Scientist: The target is an LptE family protein from a candidate division KSB1 bacterium, and the binder is an antibody Fv, numbered sequentially along each chain.

Target: MPHIKTVAIPLFQDQTSEFGIKEELTDQVIDEFTRDNTLRITDRRSADSLLEGTIIRVDDRAGAFTSAEEVENIQIFITVKVKYQDLKKRKTIWEEEITQWGTFDPAEGPESRQNGIEEAVEKIASEILNKSVSGW

Starting design: VH: EVQLLESGGGLVQPGGSLRLSCAVSGISILSAMINWVRQAPGKGLEWIGIIKVFGTTTYATWAKGRFTISRDNSKNTVYLQMNSLRAEDTAVYYCAREGFVDDDLMAIDLWGQGTLVTVSS VL: DIQMTQSPSSVSASVGDRVTITCQSSPSNVNITLSWYQQKPGKAPKLLIYEASRLQSGVPSRFSGSGSGTDFTLTISSLQPEDFATYYCGGLDLGTRRTTFGGGTKVEIK

Computed backbone of the complex, before any changes:
Amino acid sequence: MPHIKTVAIPLFQDQTSEFGIKEELTDQVIDEFTRDNTLRITDRRSADSLLEGTIIRVDDRAGAFTSAEEVENIQIFITVKVKYQDLKKRKTIWEEEITQWGTFDPAEGPESRQNGIEEAVEKIASEILNKSVSGW
Amino acid sequence: EVQLLESGGGLVQPGGSLRLSCAVSGISILSAMINWVRQAPGKGLEWIGIIKVFGTTTYATWAKGRFTISRDNSKNTVYLQMNSLRAEDTAVYYCAREGFVDDDLMAIDLWGQGTLVTVSS
Amino acid sequence: DIQMTQSPSSVSASVGDRVTITCQSSPSNVNITLSWYQQKPGKAPKLLIYEASRLQSGVPSRFSGSGSGTDFTLTISSLQPEDFATYYCGGLDLGTRRTTFGGGTKVEIK
């Protein structure tokens, strides 16, 4: 899309009761677009395109037991509804629900769940970038 | 009602170490990004580094290796560990929150009052 | 790390004057977001403007910001006695999340 050179990425919304996921996800999406460098990030008043998302679900699920059968990894699934719009032509380029997961070991301490969330968020951010800049 | 309060400053000899604290109230540090910034007497602002909501850190090139940012989620507190201190590290040290202003691009929008570190031989 | 070159280093002006402060970022191929800060003696800095031109809540409308790319300007349209302070620009490199401050501009009222 030769007329799209900039993108706005406002803070994602969060319909869950989780702390920090929307900030981390938005930050990771910004990182993906900045490293890719196809589109320059700017504010929505001046952007050619707009990327918006809402976190709609966070699910912790029991994983498989380890070989010792004493430790259970937990899978944390995150679902985000994402919409990418062409602001110049005033149309939706794509709109999807994206689900990804990460794992964590609750025995690793109070911050271990954040590692699983971060893994899921990194995968979501990568998928958002790929859908936004590849083979439209 | 969000507040940041630095503590732990004081007099330290060259070569010494010091850990500063940034107590955060009114929000969880699990949803905040916290910067450290210093200001030598009569000088300008100098960015040190940031800790993001999930604990990833990034530093100014000059600060790597001597300064480390960490946090304790149970105390809602961010730390700056400073090692191998020199006279030129004498400064007021601020912690500062970075947030999404009006749900848009981020800025440092809230500063603590600062804590003075004096490195004197 | 990006560099922020701020000028002038100081300005002496009368109440009612227009004051203009500039910042230039380098290198030119870095995607940044720019903020302006006010610092009064003995106090912490305070955010005035973010995203180059957006006024923070509670900041008087005599403050304005402009610019894009590498050249940015803070303007005080009619200087007031309470505007005696030092002003800093801060550039956030969106790719690295590193911030760099300009050297500061001391505004003195005659």

Where is the site?

Colleague: It spans acidic helical surfaces, including the target's Glu23, Asp27, Asp31 and Glu118, and loops carrying Leu11, Phe19 and Arg40 to Arg45. Every structure and outcome here is a model's prediction, plausible but unconfirmed by measurement.

Scientist: What is the net effect of VH F100E + VL L94I?

Colleague: A large predicted loss in binding. VH Phe100 rests against the target's Leu11 and Thr26, and VL Leu94 against its Ile41, but the mutant has no reliable pose. A carboxylate probably suits that partly nonpolar patch poorly, though either substitution could be responsible.

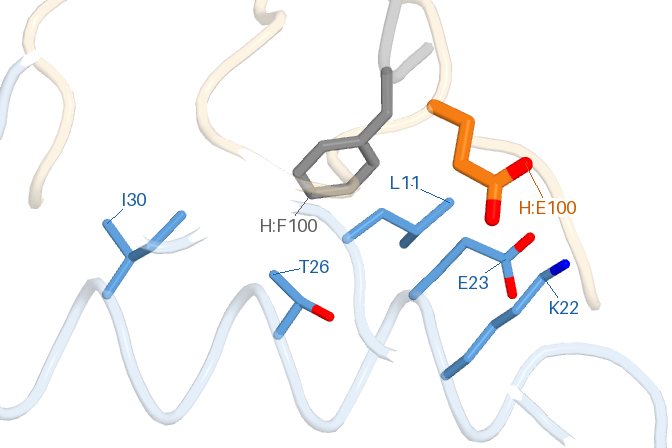
VH F100E overlaid on the earlier pose, with the old side chain gray, the new one orange and target residues, including Leu11 and Thr26, blue. Dashes in these pictures mark polar contacts in a single prediction; the text follows the consensus of the predictions, so the two can differ.

Scientist: How does VH K52P + VL S53E change binding?

Colleague: It is predicted to erode binding severely. VH Lys52 forms salt bridges with the target's Asp27 and Asp31, and VL Ser53 hydrogen-bonds to its Arg45. The mutant cannot be placed with confidence. Proline removes the positive charge and may also distort CDR-H2.

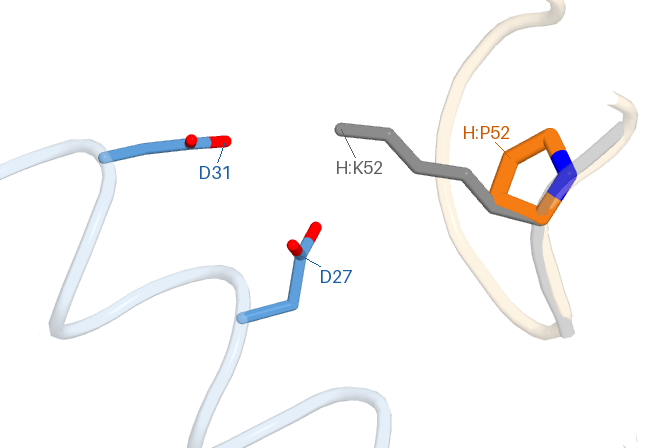
VH K52P overlaid on the earlier pose, beside target Asp27 and Asp31.

Scientist: Tighter or looser after VL R54N + VL G95L?

Colleague: Looser, in the model. VL Arg54 lies against the target's Arg45 despite their like charges, whereas Asn54 makes no lasting contact. VL Gly95 grazes the target's Thr34, while Leu95 skims its Ile30 and Ile41. The pose changes too, so the cause is hard to localize.

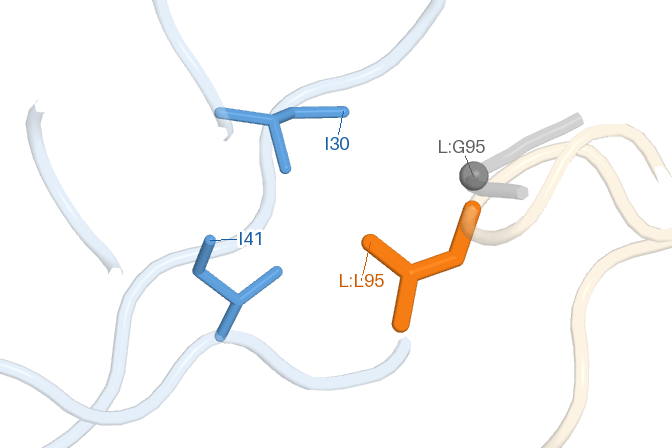
VL G95L near target Ile30 and Ile41, with the old binder overlaid on the new pose.

Scientist: Quick check on VH K52R + VH L105I: gain, loss or wash?

Colleague: A large computed loss. VH Arg52 keeps both salt bridges to the target's aspartates. VH Ile105 gives up leucine's light contact with target residues Ile41 to Asp43, while VL Glu51 settles against that Asp43. These modest changes don't explain so large a drop.

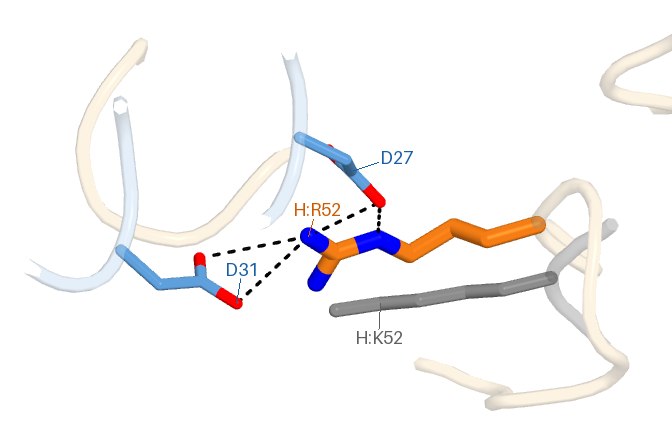
VH K52R with target Asp27 and Asp31.

Scientist: What is the net effect of VL N31I alone?

Colleague: A large loss in predicted binding. VL Asn31 lies against the target's Arg40 and hydrogen-bonds to its Ile41 backbone, while the mutant finds no dependable pose. Isoleucine's side chain cannot make that bond, and its branched shape may fit poorly.

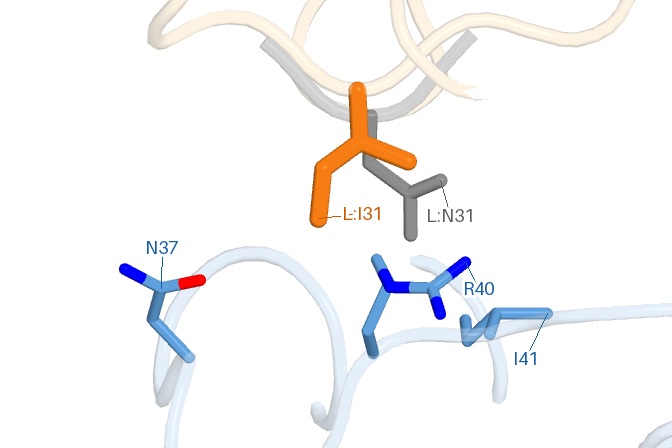
VL N31I overlaid on the earlier pose, near target Asn37, Arg40 and Ile41.

Scientist: Briefly, what does VH V53L + VH F54K do to binding?

Colleague: It sharply erodes modelled binding. VH Val53 contacts the target's Glu23 and Glu24, and VH Phe54 nestles among its Gly20, Glu24, Gln114, Ile117 and Glu118. No convincing pose remains. Despite the nearby acids, this pocket may prefer a ring to a charge, although the larger leucine could also interfere.

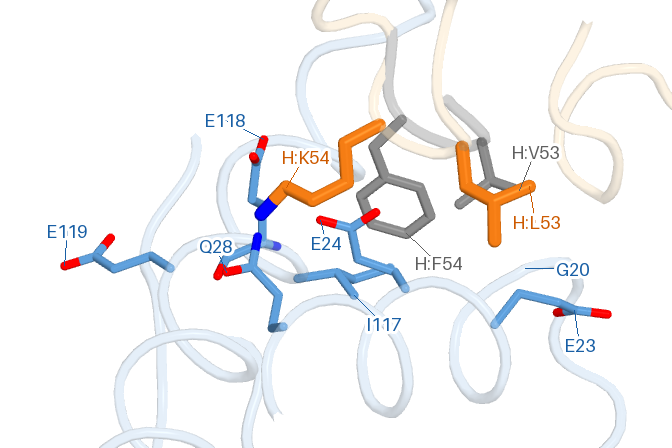
VH V53L + VH F54K overlaid on the earlier pose, near target Glu23, Glu24, Ile117 and Glu118.

Scientist: Tighter or looser after VH T56Y?

Colleague: Neither, really, by prediction. VH Tyr56 leans on the target's Glu118, which threonine only brushes, but VL Ser53 loses its hydrogen bond to target Arg45. The two may cancel, and the starting design remains the incumbent, the best so far.

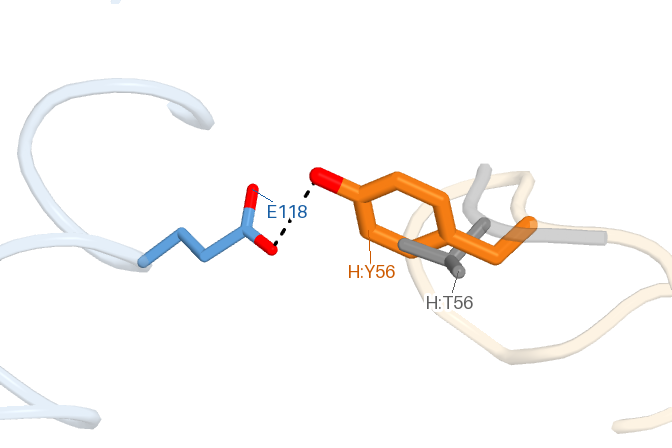
VH T56Y beside target Glu118.

Scientist: Gain, loss or wash for VH F54W + VL G95A?

Colleague: A predicted loss. VH Trp54 keeps most of phenylalanine's contacts but drops target Glu118, while VL Ala95 meets target Thr34 more fully than glycine. Hydrogen bonds vanish from VH Asn73 to target Glu111 and from VL Ser53 to target Arg45. Perhaps the added bulk nudges the interface.

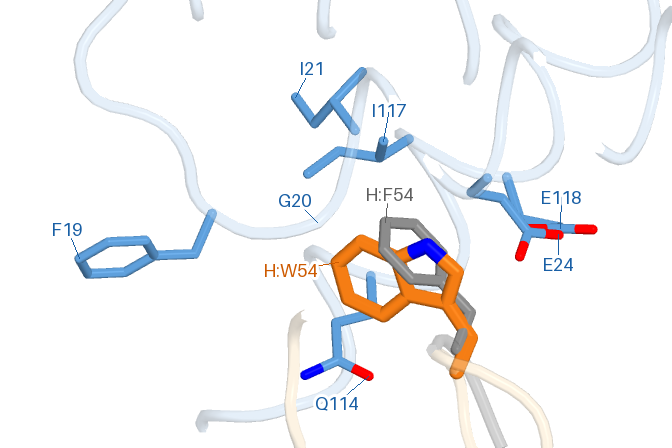
VH F54W among target Gly20, Glu24, Gln114, Ile117 and Glu118.

Scientist: What is the net effect of VL N31F?

Colleague: Essentially none is predicted, so the incumbent stays. VL Phe31 lies against the target's Asn37 and Arg40, without the backbone hydrogen bond. VH Asp104 and VL Arg54 gain contacts with target Asp43, and VL Leu94 with target Ile30. Meanwhile, VH Lys52 loses its bridge to target Asp31, and VL Ser53 its bond to target Arg45. So asparagine's hydrogen bond seems replaceable, and its absence alone probably doesn't explain the isoleucine result.

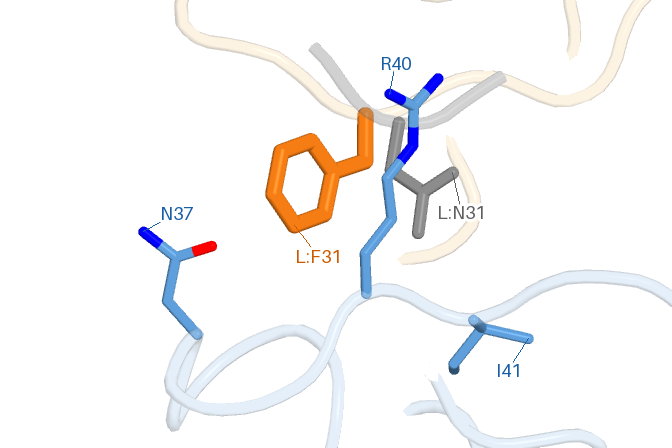
VL N31F with target Asn37, Arg40 and Ile41.

Scientist: How does VH S31I + VH D103T change binding?

Colleague: It is expected to weaken binding greatly. VH Ser31 only skims the target's Gly20 and Glu23, while VH Asp103 pairs backbone to backbone with its Leu11. The mutant's placement is uncertain. Threonine might disturb that backbone geometry, or isoleucine might crowd the surface.

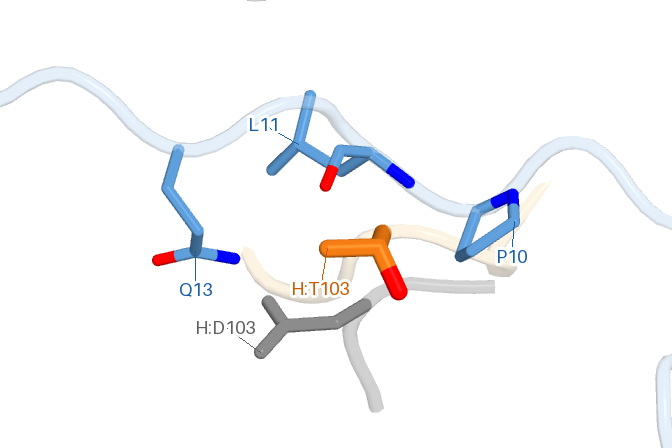
VH D103T overlaid on the earlier pose, beside target Pro10, Leu11 and Gln13.

Scientist: Tighter or looser after VH F100Y?

Colleague: Tighter, the model predicts, and this mutant becomes the incumbent. VH Tyr100 keeps the ring's contacts with the target's Leu11 and Thr26, while VH Lys52 loses its bridge to target Asp31. The patch appears to accommodate the hydroxyl, but the contacts don't explain the gain.

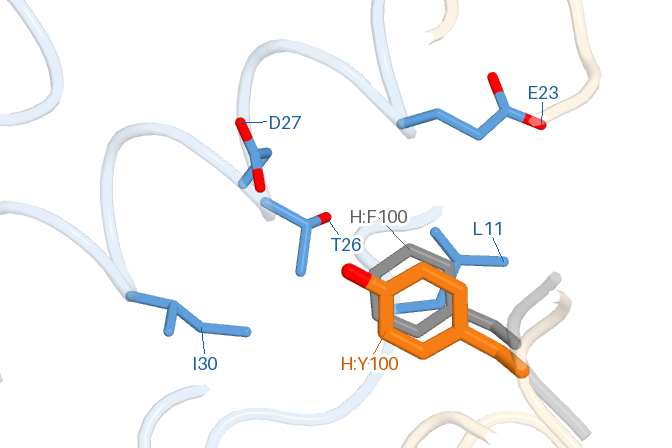
VH F100Y among target Leu11, Glu23, Thr26, Asp27 and Ile30.

Scientist: Quick check on VH F54Y + VL R97L: gain, loss or wash?

Colleague: A large predicted loss. Leucine cannot keep VL Arg97's salt bridge to target Asp27, and tyrosine adds a hydroxyl to the well-surrounded ring at VH 54. Either could matter, and there is no trustworthy pose to inspect.

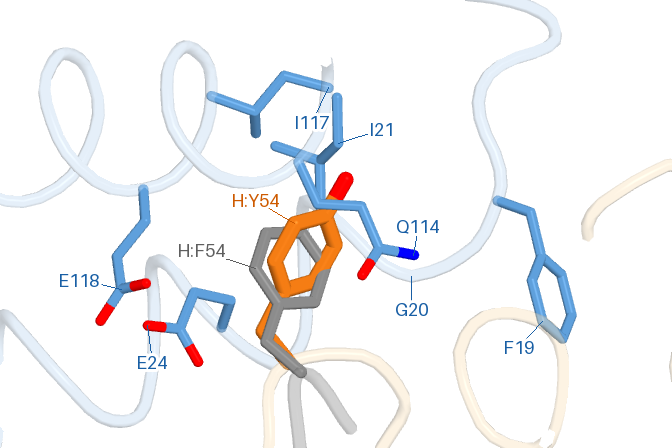
VH F54Y with target Gly20, Glu24, Gln114, Ile117 and Glu118.

Scientist: What is the net effect of VH S28T + VL G95R?

Colleague: A net gain in computed binding, and both substitutions carry forward. VH Thr28 rests on target Phe19, where serine has no stable contact, plausibly thanks to its extra methyl. VL Arg95 reaches beyond glycine's glancing contacts to lie along the target's Thr34 and Arg35, despite the like charge. VH Asp104 also gains a salt bridge to target Arg44, and VL Asn31 recovers its original bond to the target's Ile41 backbone. Neither substitution can take sole credit.

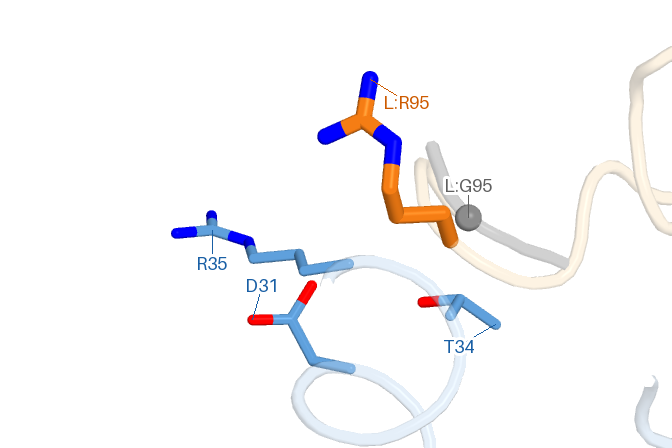
VL G95R near target Asp31, Thr34 and Arg35.

Scientist: How does VH S31P + VL R97S change binding?

Colleague: It erodes predicted binding. VH Pro31, like serine, only grazes the target, but VL Ser97 cannot form arginine's salt bridge to target Asp27. VH Thr28, Val53 and Asp104 also lose their respective contacts with the target's Phe19, Glu24 and Arg44. The missing charge is a plausible cause, as is proline reshaping CDR-H1.

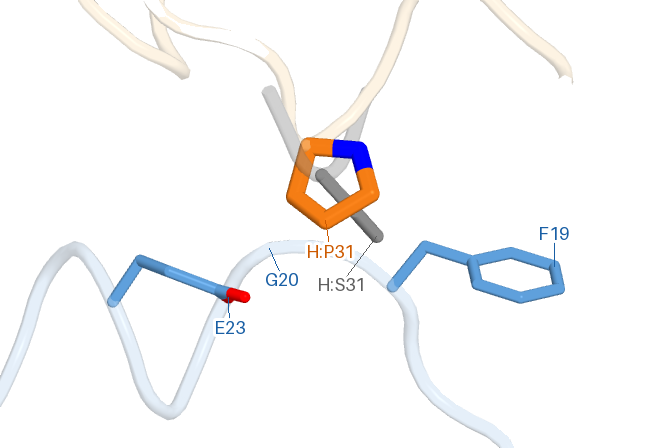
VH S31P beside target Phe19, Gly20 and Glu23.

Scientist: Tighter or looser after VH K52R + VH Y100F?

Colleague: Tighter by prediction, giving a new incumbent. VH Arg52 bridges the target's Asp27 and Asp31, where lysine by now reaches only Asp27. The restored VH Phe100 contacts target Glu23 as well as Leu11 and Thr26. VL Arg97 adds a bridge to target Asp31 and VH Asp104 bonds to the target's Arg44 backbone, though VH Val53 leaves target Glu24.

Earlier, K52R fares badly alongside VH L105I, and tyrosine beats phenylalanine, so these preferences probably depend on the surrounding residues.

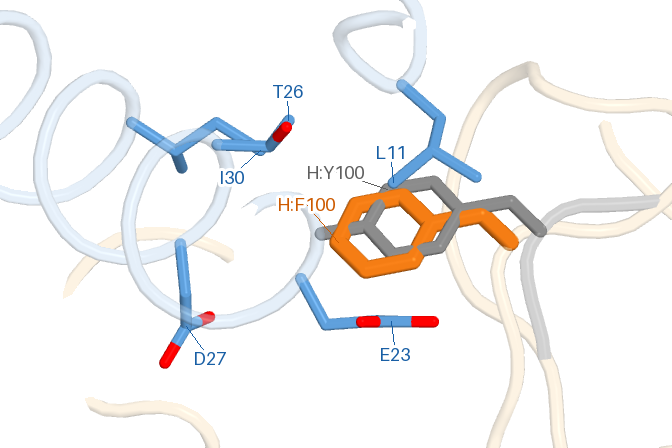
VH Y100F among target Leu11, Glu23, Thr26, Asp27 and Ile30.

Scientist: Gain, loss or wash for VH S31N + VL S53K?

Colleague: A large modelled loss. VH Asn31 turns serine's faint contact into a hydrogen bond to the target's Gly20 backbone. VL Lys53 bonds to target Ser46, replacing serine's bond to Arg45, and VL Asn31 no longer lies against target Arg40. Lysine near Arg45 may be unfavorable, but the contacts hardly account for the size of the drop.

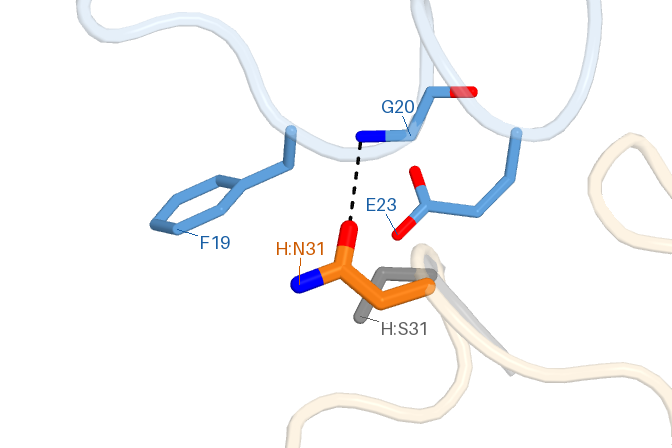
VH S31N beside target Phe19, Gly20 and Glu23.

Scientist: Which design comes out best overall?

Colleague: The one carrying VH S28T + VH K52R + VL G95R, with VH 100 back at phenylalanine. It is predicted to bind far better than the start, with a confidently modelled interface.

Final design: VH: EVQLLESGGGLVQPGGSLRLSCAVSGITILSAMINWVRQAPGKGLEWIGIIRVFGTTTYATWAKGRFTISRDNSKNTVYLQMNSLRAEDTAVYYCAREGFVDDDLMAIDLWGQGTLVTVSS VL: DIQMTQSPSSVSASVGDRVTITCQSSPSNVNITLSWYQQKPGKAPKLLIYEASRLQSGVPSRFSGSGSGTDFTLTISSLQPEDFATYYCGGLDLRTRRTTFGGGTKVEIK

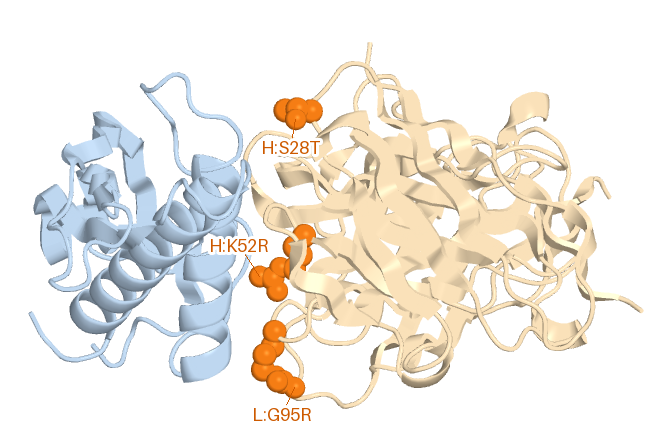
The whole final complex, with the target pale blue, the binder pale orange and the side chains that differ from the start as orange spheres.

Scientist: So what does this target want from a binder?

Colleague: The predictions favor positive charge facing the target's Asp27 and Asp31, here arginines at VH 52 and VL 97. They also favor two aromatic anchors: phenylalanine at VH 54 beside target Ile117, and phenylalanine or tyrosine at VH 100 against target Leu11 and Thr26.

Along the target's loops, they favor keeping the hydrogen bonds of VH Asp103, VL Asn31 and VL Ser53, although phenylalanine is tolerated at VL 31. Threonine at VH 28 and arginine at VL 95 help as a pair, extending contact to target Phe19 and Thr34.

They disfavor isoleucine at VL 31, as well as mutants that put charges at the aromatic anchors, enlarge VH Phe54, replace VH Ser31 or remove the positive charges facing target Asp27. Apart from the isoleucine, those warnings come from paired substitutions, so the blame on any one position is tentative.